# Shaping a minibinder against GldH

The site on the gliding motility lipoprotein GldH of Flavobacteriaceae mixes oily and polar chemistry. Aromatic and aliphatic side chains from its helices and strands lie beside charged groups and loop backbones. A binder must cover the nonpolar surface while finding partners for any polar groups it hides from water.

The target sequence, possibly a single domain of the protein: MKKILLTLILANLIWSCSEFETQTDVNNKFTIDIPKDWALQNTGQEIISIMRFTDTTVNYKERLLFDISWESDKTEFTPEFKVLMDSIAIAKVGTPKHQSFRKVNGFDGYYFDVVGKDSLGNFDFVVDNRYLNQKDKDGTIFLSITRWKEKLNETDSLLVGKIFGTLTRK

The starting design, a 69-residue minibinder with two helices: MSKKQLRKAFMFLMTYLENQQEYLMDRIEAAIKNGEFTEEKEEKYGKELKNLEEEAADVIDMMKKYLKE

Computed backbone of the complex, before any changes:
């Protein structure tokens, strides 16, 4: 019984240390766990943090791109905001597919997916977008996940869920 | 519609345009490495890059117009 517990503890430590690292935005407003060795940009100014990351060892056509920003202005998610986002997506990006107001991972969120074609017409893409507020925390987080295919496959969705589950307000 | 909501919508647009530009640069790089960067592709990709840059400039101009305080 003690050997099994030690094995489980070591396995968790090895998995945690060798696969993911915790990253903090430049304004200390959130943390997120990112796979070790992924390319990471972590920049910002006083009123905005910007973090981008992806696995550059994967072919660019198959990469999953993560964009996360914190912005000091906090915004309510209203039906008027939904209309604005639909109009902009249709005009400039693509077709809105799924939209919902959700409470997930301690956030009050507005989720919207957009599907489009690249400007050269060669392939479909999907963008999974989330505006995330938390009670008693300043600002709004914007999360955007891009895949250069019509939809996220099951593996992509599991990875997105794992990474998003580590997103924590400070 | 509030200025704060417009600012959030502009973040979405700028993120999209930046990612489209990055993907186009990746396509150009791959074509060069594969010996497939023909004069036709150079013209086509160059035109698309210019279009994306012009759209980004338009979004920035809208931000300046509607979000100045």
């Amino acid at each position: 019984m003690k050997k099994i517990l030690l094995t489980l503890i070591l396995a968790n430590l090895i998995w945690s240390c060798s696969e993911f690292e915790t990253q903090t935005d430049v304004n200390n407003k959130f943390t997120i766990d990112i796979p070790k060795d992924w390319a990471l940009q972590n920049t910002g100014q006083e009123i905005i943090s910007i973090m981008r990351f992806t696995d550059t060892t994967v072919n660019y056509k198959e990469r999953l791109l993560f964009d996360i920003s914190w912005e000091s202005d906090k915004t309510e998610f209203t039906p008027e905001f939904k209309v604005l986002m639909d109009s902009i997506a249709i005009a400039k990006v693509g077709t809105p597919k799924h939209q919902s107001f959700r409470k997930v991972n301690g956030f009050d969120g507005y989720y919207f997916d957009v599907v489009g074609k690249d400007s050269l017409g060669n392939f479909d893409f999907v963008v999974d977008n989330r505006y995330l507020n938390q009670k008693d925390k300043d600002g709004t987080i914007f999360l955007s996940i891009t895949r250069w295919k019509e939809k996220l496959n099951e593996t992509d969705s599991l990875l997105v869920g794992k990474i998003f589950g580590t997103l924590t307000r400070k | 519609m509030s200025k704060k909501q417009l600012r959030k919508a502009f973040m979405f647009l700028m993120t999209y345009l930046e990612n489209q530009q990055e993907y186009l640069m990746d396509r150009i790089e791959a074509a060069i490495k594969n010996g497939e960067f023909t004069e036709e592709k150079e013209e086509k990709y160059g035109k698309e890059l210019k279009n994306l840059e012009e759209e980004a400039a338009d979004v920035i101009d809208m931000m300046k117009k509607y979000l100045k305080e």

All structures, and the effects of every sequence change, were computed rather than measured. Each step tested substitutions on the template, meaning the best design up to that point. Residues belong to the binder unless identified as the target's.

## Step 1: Q5→E, T15→D, N19→D

Relative to the template, these substitutions made the predicted interaction much weaker, and no reliable complex emerged. All three lay in the first helix. Q5 had hydrogen-bonded to target T78, T15 had rested against target D67 and F142, and N19 had hydrogen-bonded to target R52, D67 and T146. Two new carboxylates beside the target's D67 may have repelled it.

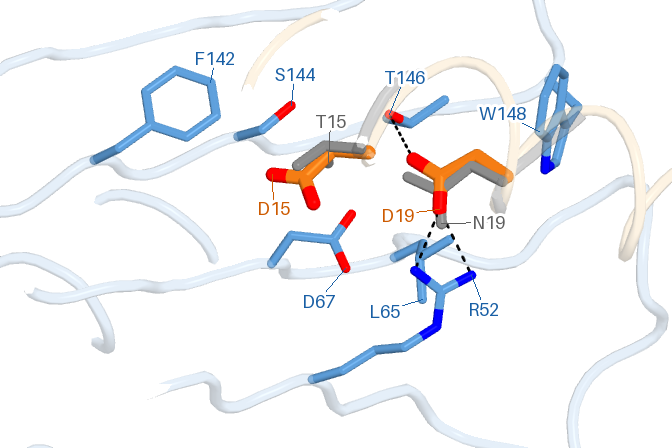
N19→D and T15→D near target R52, D67, F142 and T146, with old side chains gray, new ones orange and target residues blue. Only one of the repeated predictions is pictured each time, with dashes for its possible hydrogen bonds; some don't hold up in repeat predictions, and the text doesn't count them.

## Step 2: L13→M, N19→Y

This pair was a probable large impairment of binding, leaving the binder without a dependable placement. L13 had lain against target I88 and K92. Methionine kept its nonpolar character, whereas tyrosine replaced N19's compact amide with a ring that plausibly could not make the same hydrogen bonds.

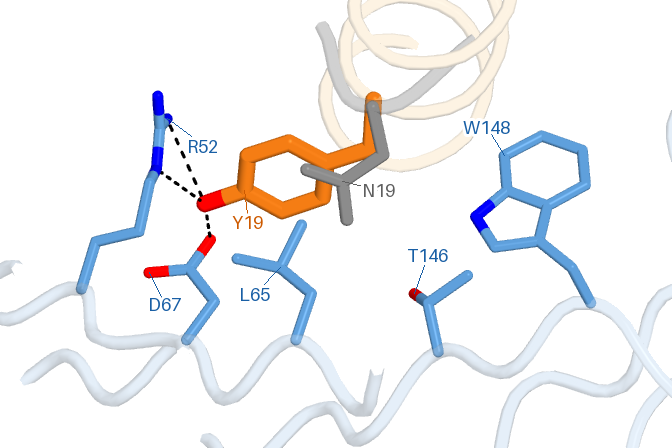
N19→Y near target R52, L65, D67, T146 and W148.

## Step 3: F12→H, D26→F

In this binder, these substitutions sharply reduced predicted binding, and the pose became uncertain. F12 had filled a largely hydrophobic pocket formed by target M85, I88, A89, V93, F112, N129 and F142. Histidine offered a smaller, more polar ring, while D26→F removed the charge that had paired with target R63. Either could have been costly.

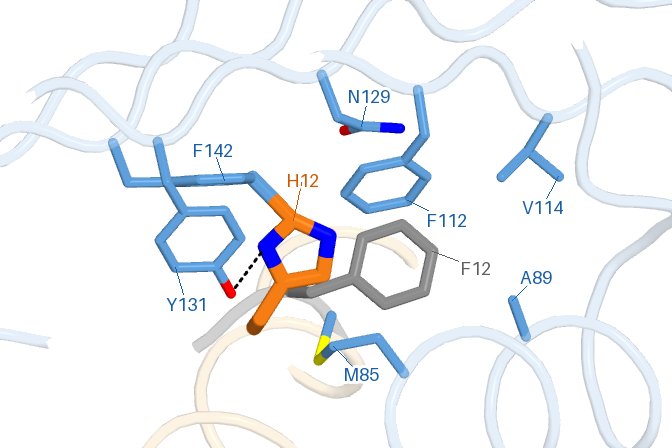
F12→H among target M85, A89, F112, N129 and F142.

## Step 4: L6→R, F12→T, L13→M

Against the template, the modelled interaction was far weaker, with no trustworthy pose. L6 had covered target L84, so arginine brought charge to a nonpolar contact. Threonine was probably too short to fill F12's pocket, and the part played by methionine at 13 could not be separated out.

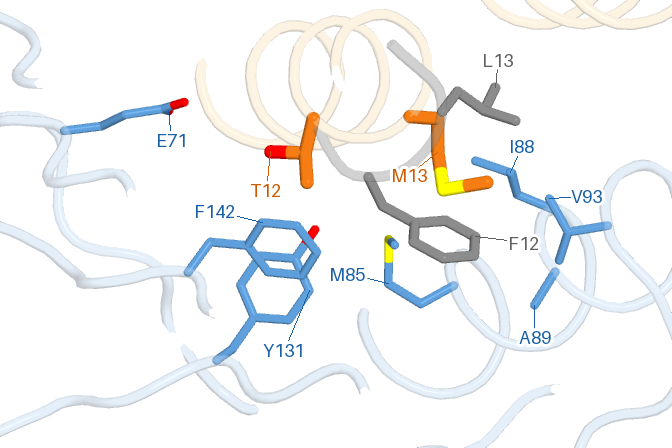
F12→T and L13→M near target M85, I88, A89, V93 and F142.

## Step 5: K4→D, E18→Y, E22→Q

These three were a probable wash for binding, so the template stayed. D4 kept K4's contact with target D73 and added hydrogen bonds to target T75. E18 had only grazed the target, whereas Y18 reached its T43, Q45 and I50. Neutral Q22, however, gave up the salt bridge to target R52. Gains and losses may have cancelled.

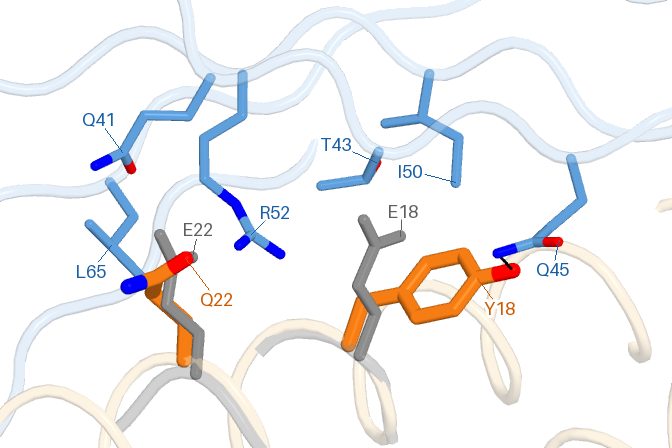
E18→Y and E22→Q near target T43, Q45, I50 and R52.

## Step 6: F12→E, K44→A, E55→L

Here the substitutions cut predicted binding severely, and no convincing complex formed. In the second helix, K44 had touched target L120 and E55 had paired with target K92. The likeliest liability was glutamate at 12, since burying a charge among nonpolar groups is expensive.

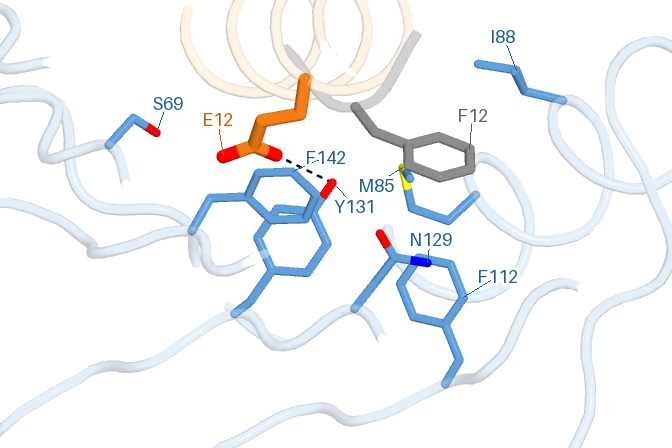
F12→E among target M85, I88, F112, N129 and F142.

## Step 7: T15→S, Y16→M, E55→A

Compared with the template, this set made the predicted interaction much weaker and the placement unreliable. Serine lacked the methyl group of T15, which sat by target F142. Methionine replaced the ring that Y16 laid on target V93 and F125, and alanine could not pair with target K92. No single cause could be identified.

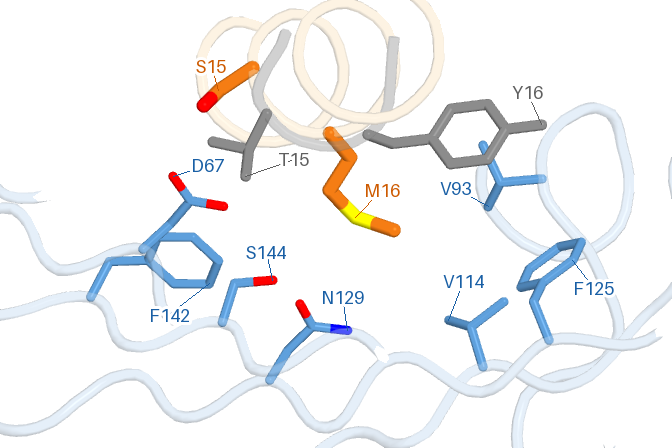
Y16→M and T15→S near target D67, V93, F125 and F142.

## Step 8: K8→L, Y16→H, R27→Q

This trio was a probable improvement in binding and became the template. L8 lost K8's salt bridge to target E71 but still packed against target T75, F81 and T140, and its backbone still bonded to target Y131. Leucine may have suited that partly nonpolar surface at a lower cost in shed water.

H16 kept the contacts with target V93 and F125 and added a hydrogen bond to the backbone of target K92. Q27 exchanged a salt bridge with target D118 for a hydrogen bond. Elsewhere, N19 lost its bond to target D67. The credit belonged to the three substitutions jointly.

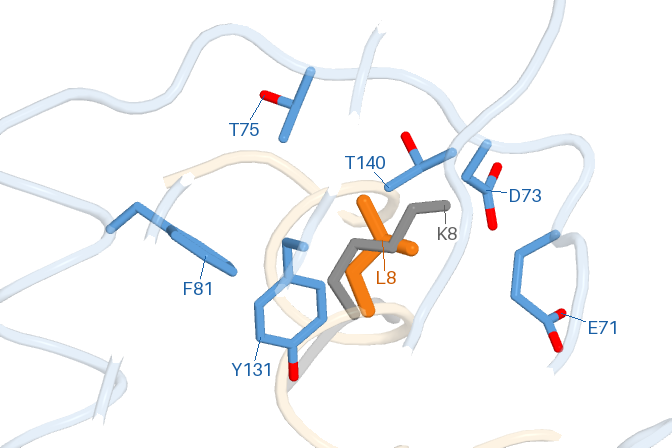
K8→L near target E71, D73, T75, F81, Y131 and T140.

## Step 9: L13→V, L24→A, E48→Q

In the new template, these substitutions reduced predicted binding. V13 still met target I88 and K92, but A24 no longer reached target L120 as leucine had. Q48, in the second helix, gained a hydrogen bond to target D118 and lost contact with target S119. Trimming two leucines probably left less nonpolar surface covered.

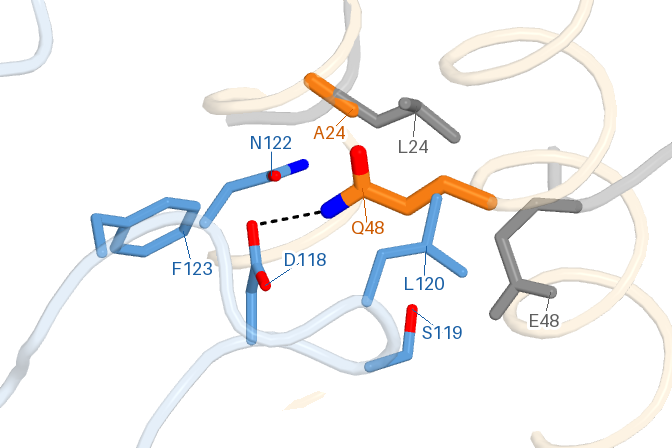
E48→Q and L24→A beside target D118, S119 and L120.

## Step 10: R7→K, M14→L

Relative to the template, this pair made the predicted interaction neither stronger nor weaker, and it was not kept. K7 preserved the salt bridge to target D73 and added one to target E71, while L14 touched target Q45 and I48 as methionine had. Both swaps conserved the chemistry, which may explain the tolerance.

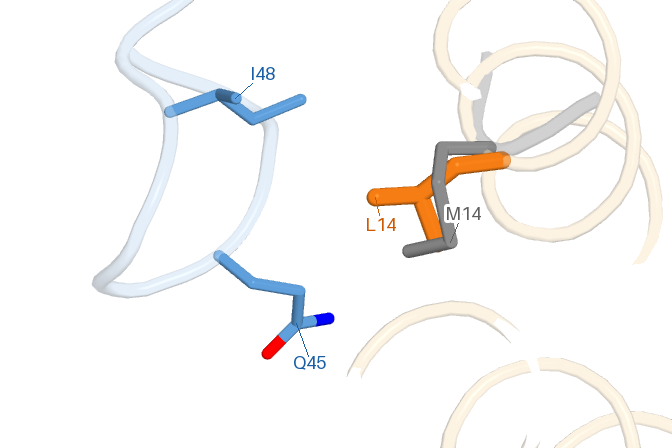
M14→L beside target Q45 and I48.

## Step 11: L8→K, F12→I, D26→K

This combination was a probable major impairment, with no dependable bound arrangement. Lysine at 8 had supported a pose in the starting design, so suspicion fell more on the others. Isoleucine was hydrophobic but lacked F12's broad ring, and K26 reversed a charge beside target Y60.

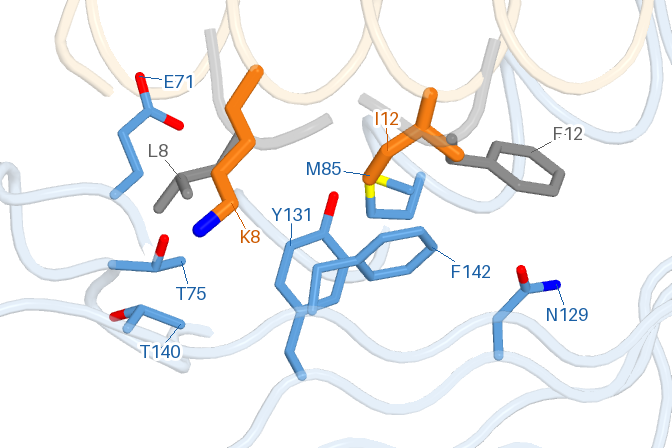
F12→I and L8→K near target E71, T75, M85, Y131 and F142.

## Step 12: Q5→L, L24→A

These substitutions greatly reduced modelled binding. L5 still touched target T75 and F81 but could not reproduce Q5's hydrogen bond to target T78. A24 again lost target L120, and Q27's bond to target D118 disappeared. The loop carrying those two target residues may have been held less well, though the contacts did not fully explain so large a drop.

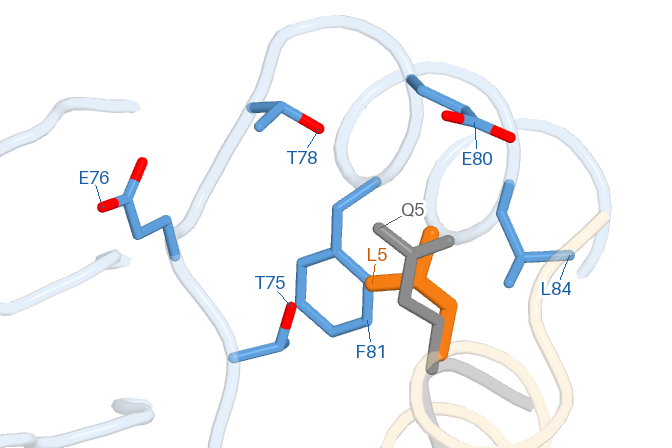
Q5→L near target T75, T78, E80 and F81.

## Step 13: F12→Y, L13→A, Q20→E

Against the template, the predicted interaction became far weaker. Y12 touched the same pocket residues as phenylalanine but carried in a hydroxyl with no evident partner. A13 largely withdrew from target I88 and K92. Q20 had hydrogen-bonded to the backbone of target K117 and S119, and E20 lost both bonds, perhaps because glutamate has no side-chain donor and lay near target D118.

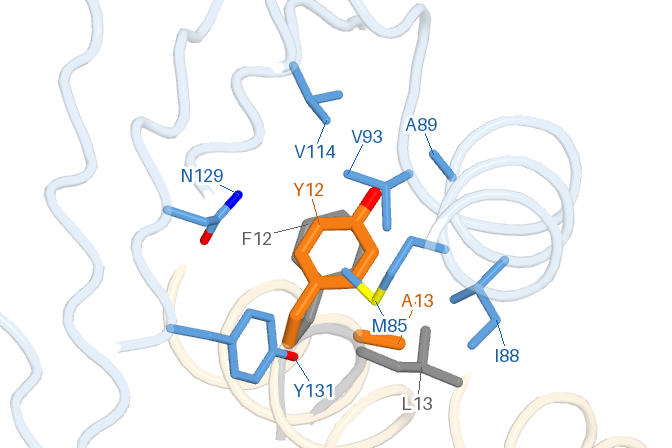
F12→Y and L13→A near target M85, I88, V93 and N129.

## Step 14: Q5→E, M11→I

The pair was a probable wash for binding and was not carried forward. E5 stayed against target T75 and F81 without the bond to target T78. I11 retained target I48, E71 and F142 but lost target I50. Those two lost contacts therefore seemed dispensable, and the result pointed to the aspartates as the likelier problem in step 1.

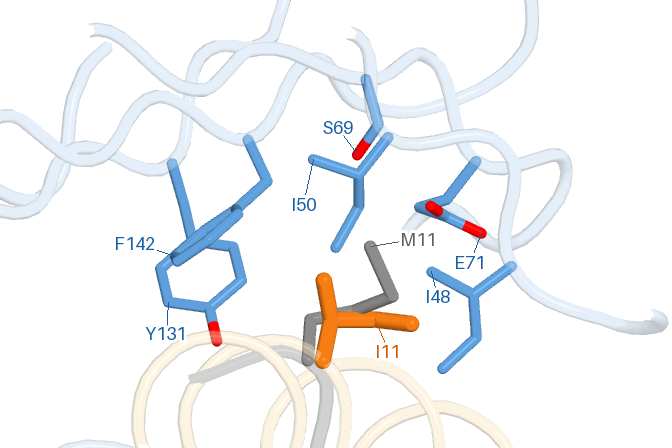
M11→I near target I48, I50, E71 and F142.

## Step 15: L8→E, N19→F

In this binder, the two substitutions strongly reduced predicted binding. E8 gained a hydrogen bond to target T75 but lost contact with the acidic target residues E71 and D73, consistent with repulsion. F19 lay against target L65, F125, T146 and W148, at the price of N19's hydrogen bonds to target R52 and T146. The added packing evidently did not cover the combined losses.

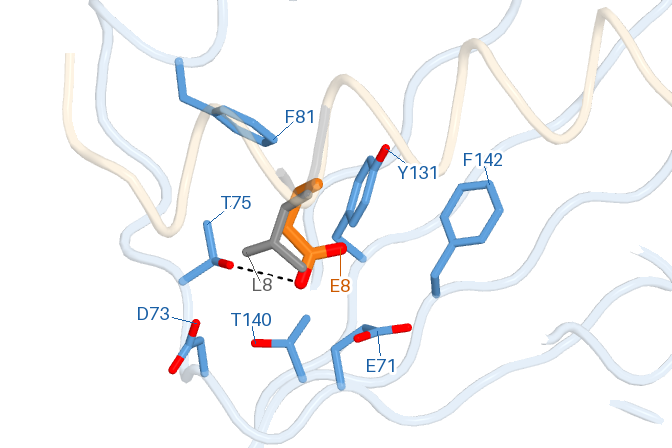
L8→E near target E71, D73, T75, F81 and Y131.

## Step 16: N19→G, E22→L, E48→L

Relative to the template, these made the modelled interaction weaker. Glycine erased N19's hydrogen bonds and may also have loosened the helix. L22 touched target L65 but surrendered E22's salt bridge to target R52 and hydrogen bond to target Y60. L48 kept target L120 and lost target S119. The target's R52 was thus deprived of both these polar partners.

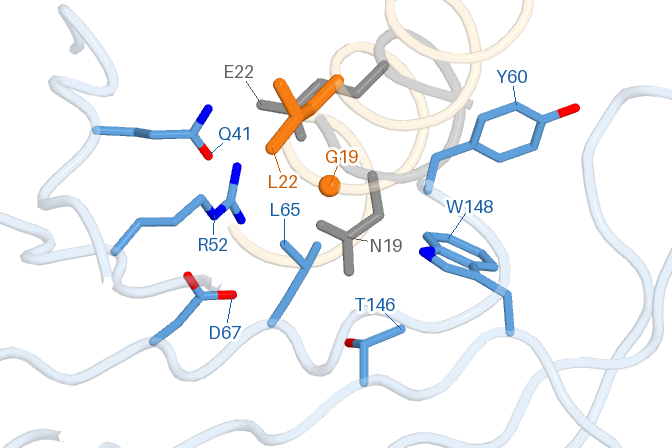
N19→G and E22→L near target R52, Y60, L65 and T146.

## Step 17: Y23→N, L67→R

This pair was a probable improvement in binding and became the template. Y23 had spread across target Y60, K61, D118, F123 and W148, whereas N23 touched only W148. R67, in the binder's C-terminal tail, just brushed target I47, where leucine had made no lasting contact. Q27 gained a hydrogen bond to target N122. The smaller residue at 23 may have relieved crowding, but the contacts did not clearly account for the gain.

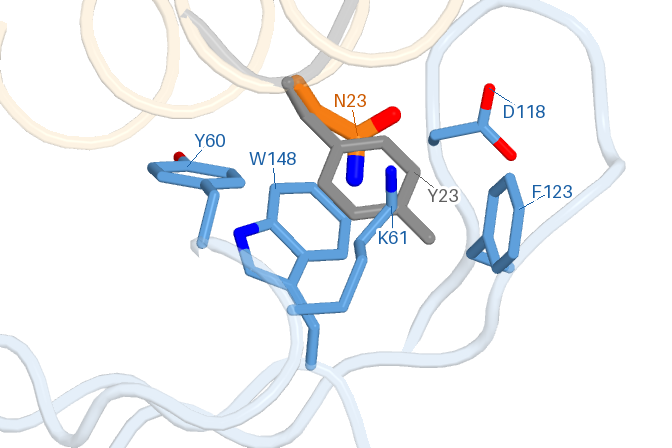
Y23→N near target Y60, K61, D118, F123 and W148.

## Step 18: F12→W, N19→T, Q20→F

These substitutions lowered predicted binding. W12 occupied the pocket and added a hydrogen bond to target N129, so the larger ring could be accommodated. T19 kept a bond to target R52 but lost the one to target T146. F20 traded Q20's bonds to the target backbone for packing on target F125 and W148. These polar losses may have outweighed any benefit of tryptophan.

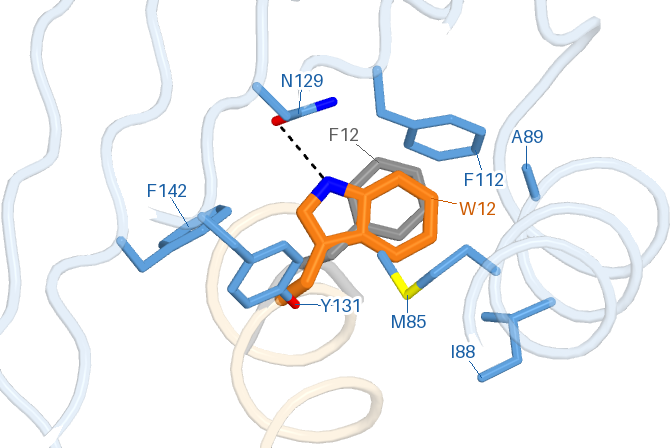
F12→W among target M85, I88, F112, N129 and F142.

## Step 19: K4→R, F10→I, L13→K

Compared with the template, this set made the predicted interaction much weaker, and no reliable pose remained. Arginine conserved K4's charge near target D73. F10 and L13 had both covered target I88, so shrinking one and charging the other probably disrupted that nonpolar contact.

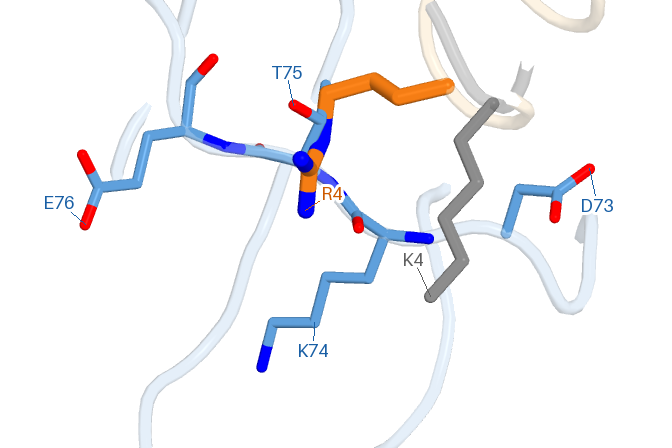
K4→R, with the variant laid onto the earlier design's pose, near target D73, K74, T75 and E76.

## The resulting design

The best design came from step 17 and carried K8→L, Y16→H, Y23→N, R27→Q and L67→R. It was predicted to bind better than the starting design, with a confidently modelled interface.

Its sequence: MSKKQLRLAFMFLMTHLENQQENLMDQIEAAIKNGEFTEEKEEKYGKELKNLEEEAADVIDMMKKYRKE

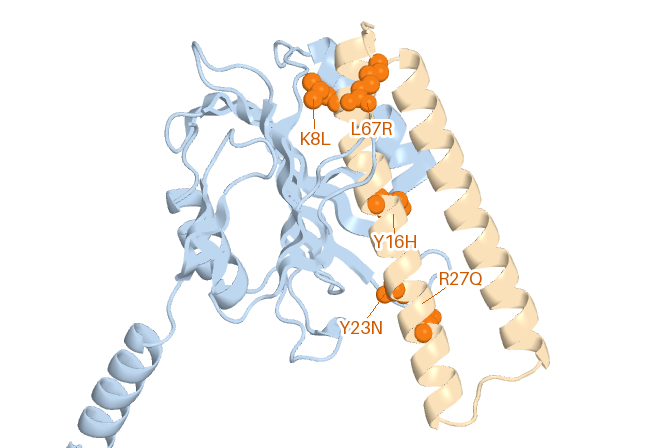
The whole final complex, with the target pale blue, the binder pale orange and side chains that differ from the start as orange spheres.

## What this target wants

The predictions favored a first helix with a nonpolar center. F12 filled the pocket around target M85, F112 and F142, flanked by L13 and F10 on target I88. Farther along, L24 covered target L120. Every variant that replaced F12, L13 or L24 fared worse, although each also carried other substitutions.

They also favored compact, well-matched polar groups: N19 for target R52 and T146, Q20 for the backbone of target K117 and S119, and an acid at 22 for target R52. Leucine at 8, histidine at 16 and glutamine at 27 helped as a group, as did asparagine at 23 with arginine at 67. Positions 7, 11 and 14 tolerated similar side chains.

The predictions argued against small or charged residues at 12 and 13, new acids at 8, 15, 19 or 20 near the target's own carboxylates, and trading the amides at 19 and 20 for aromatic bulk.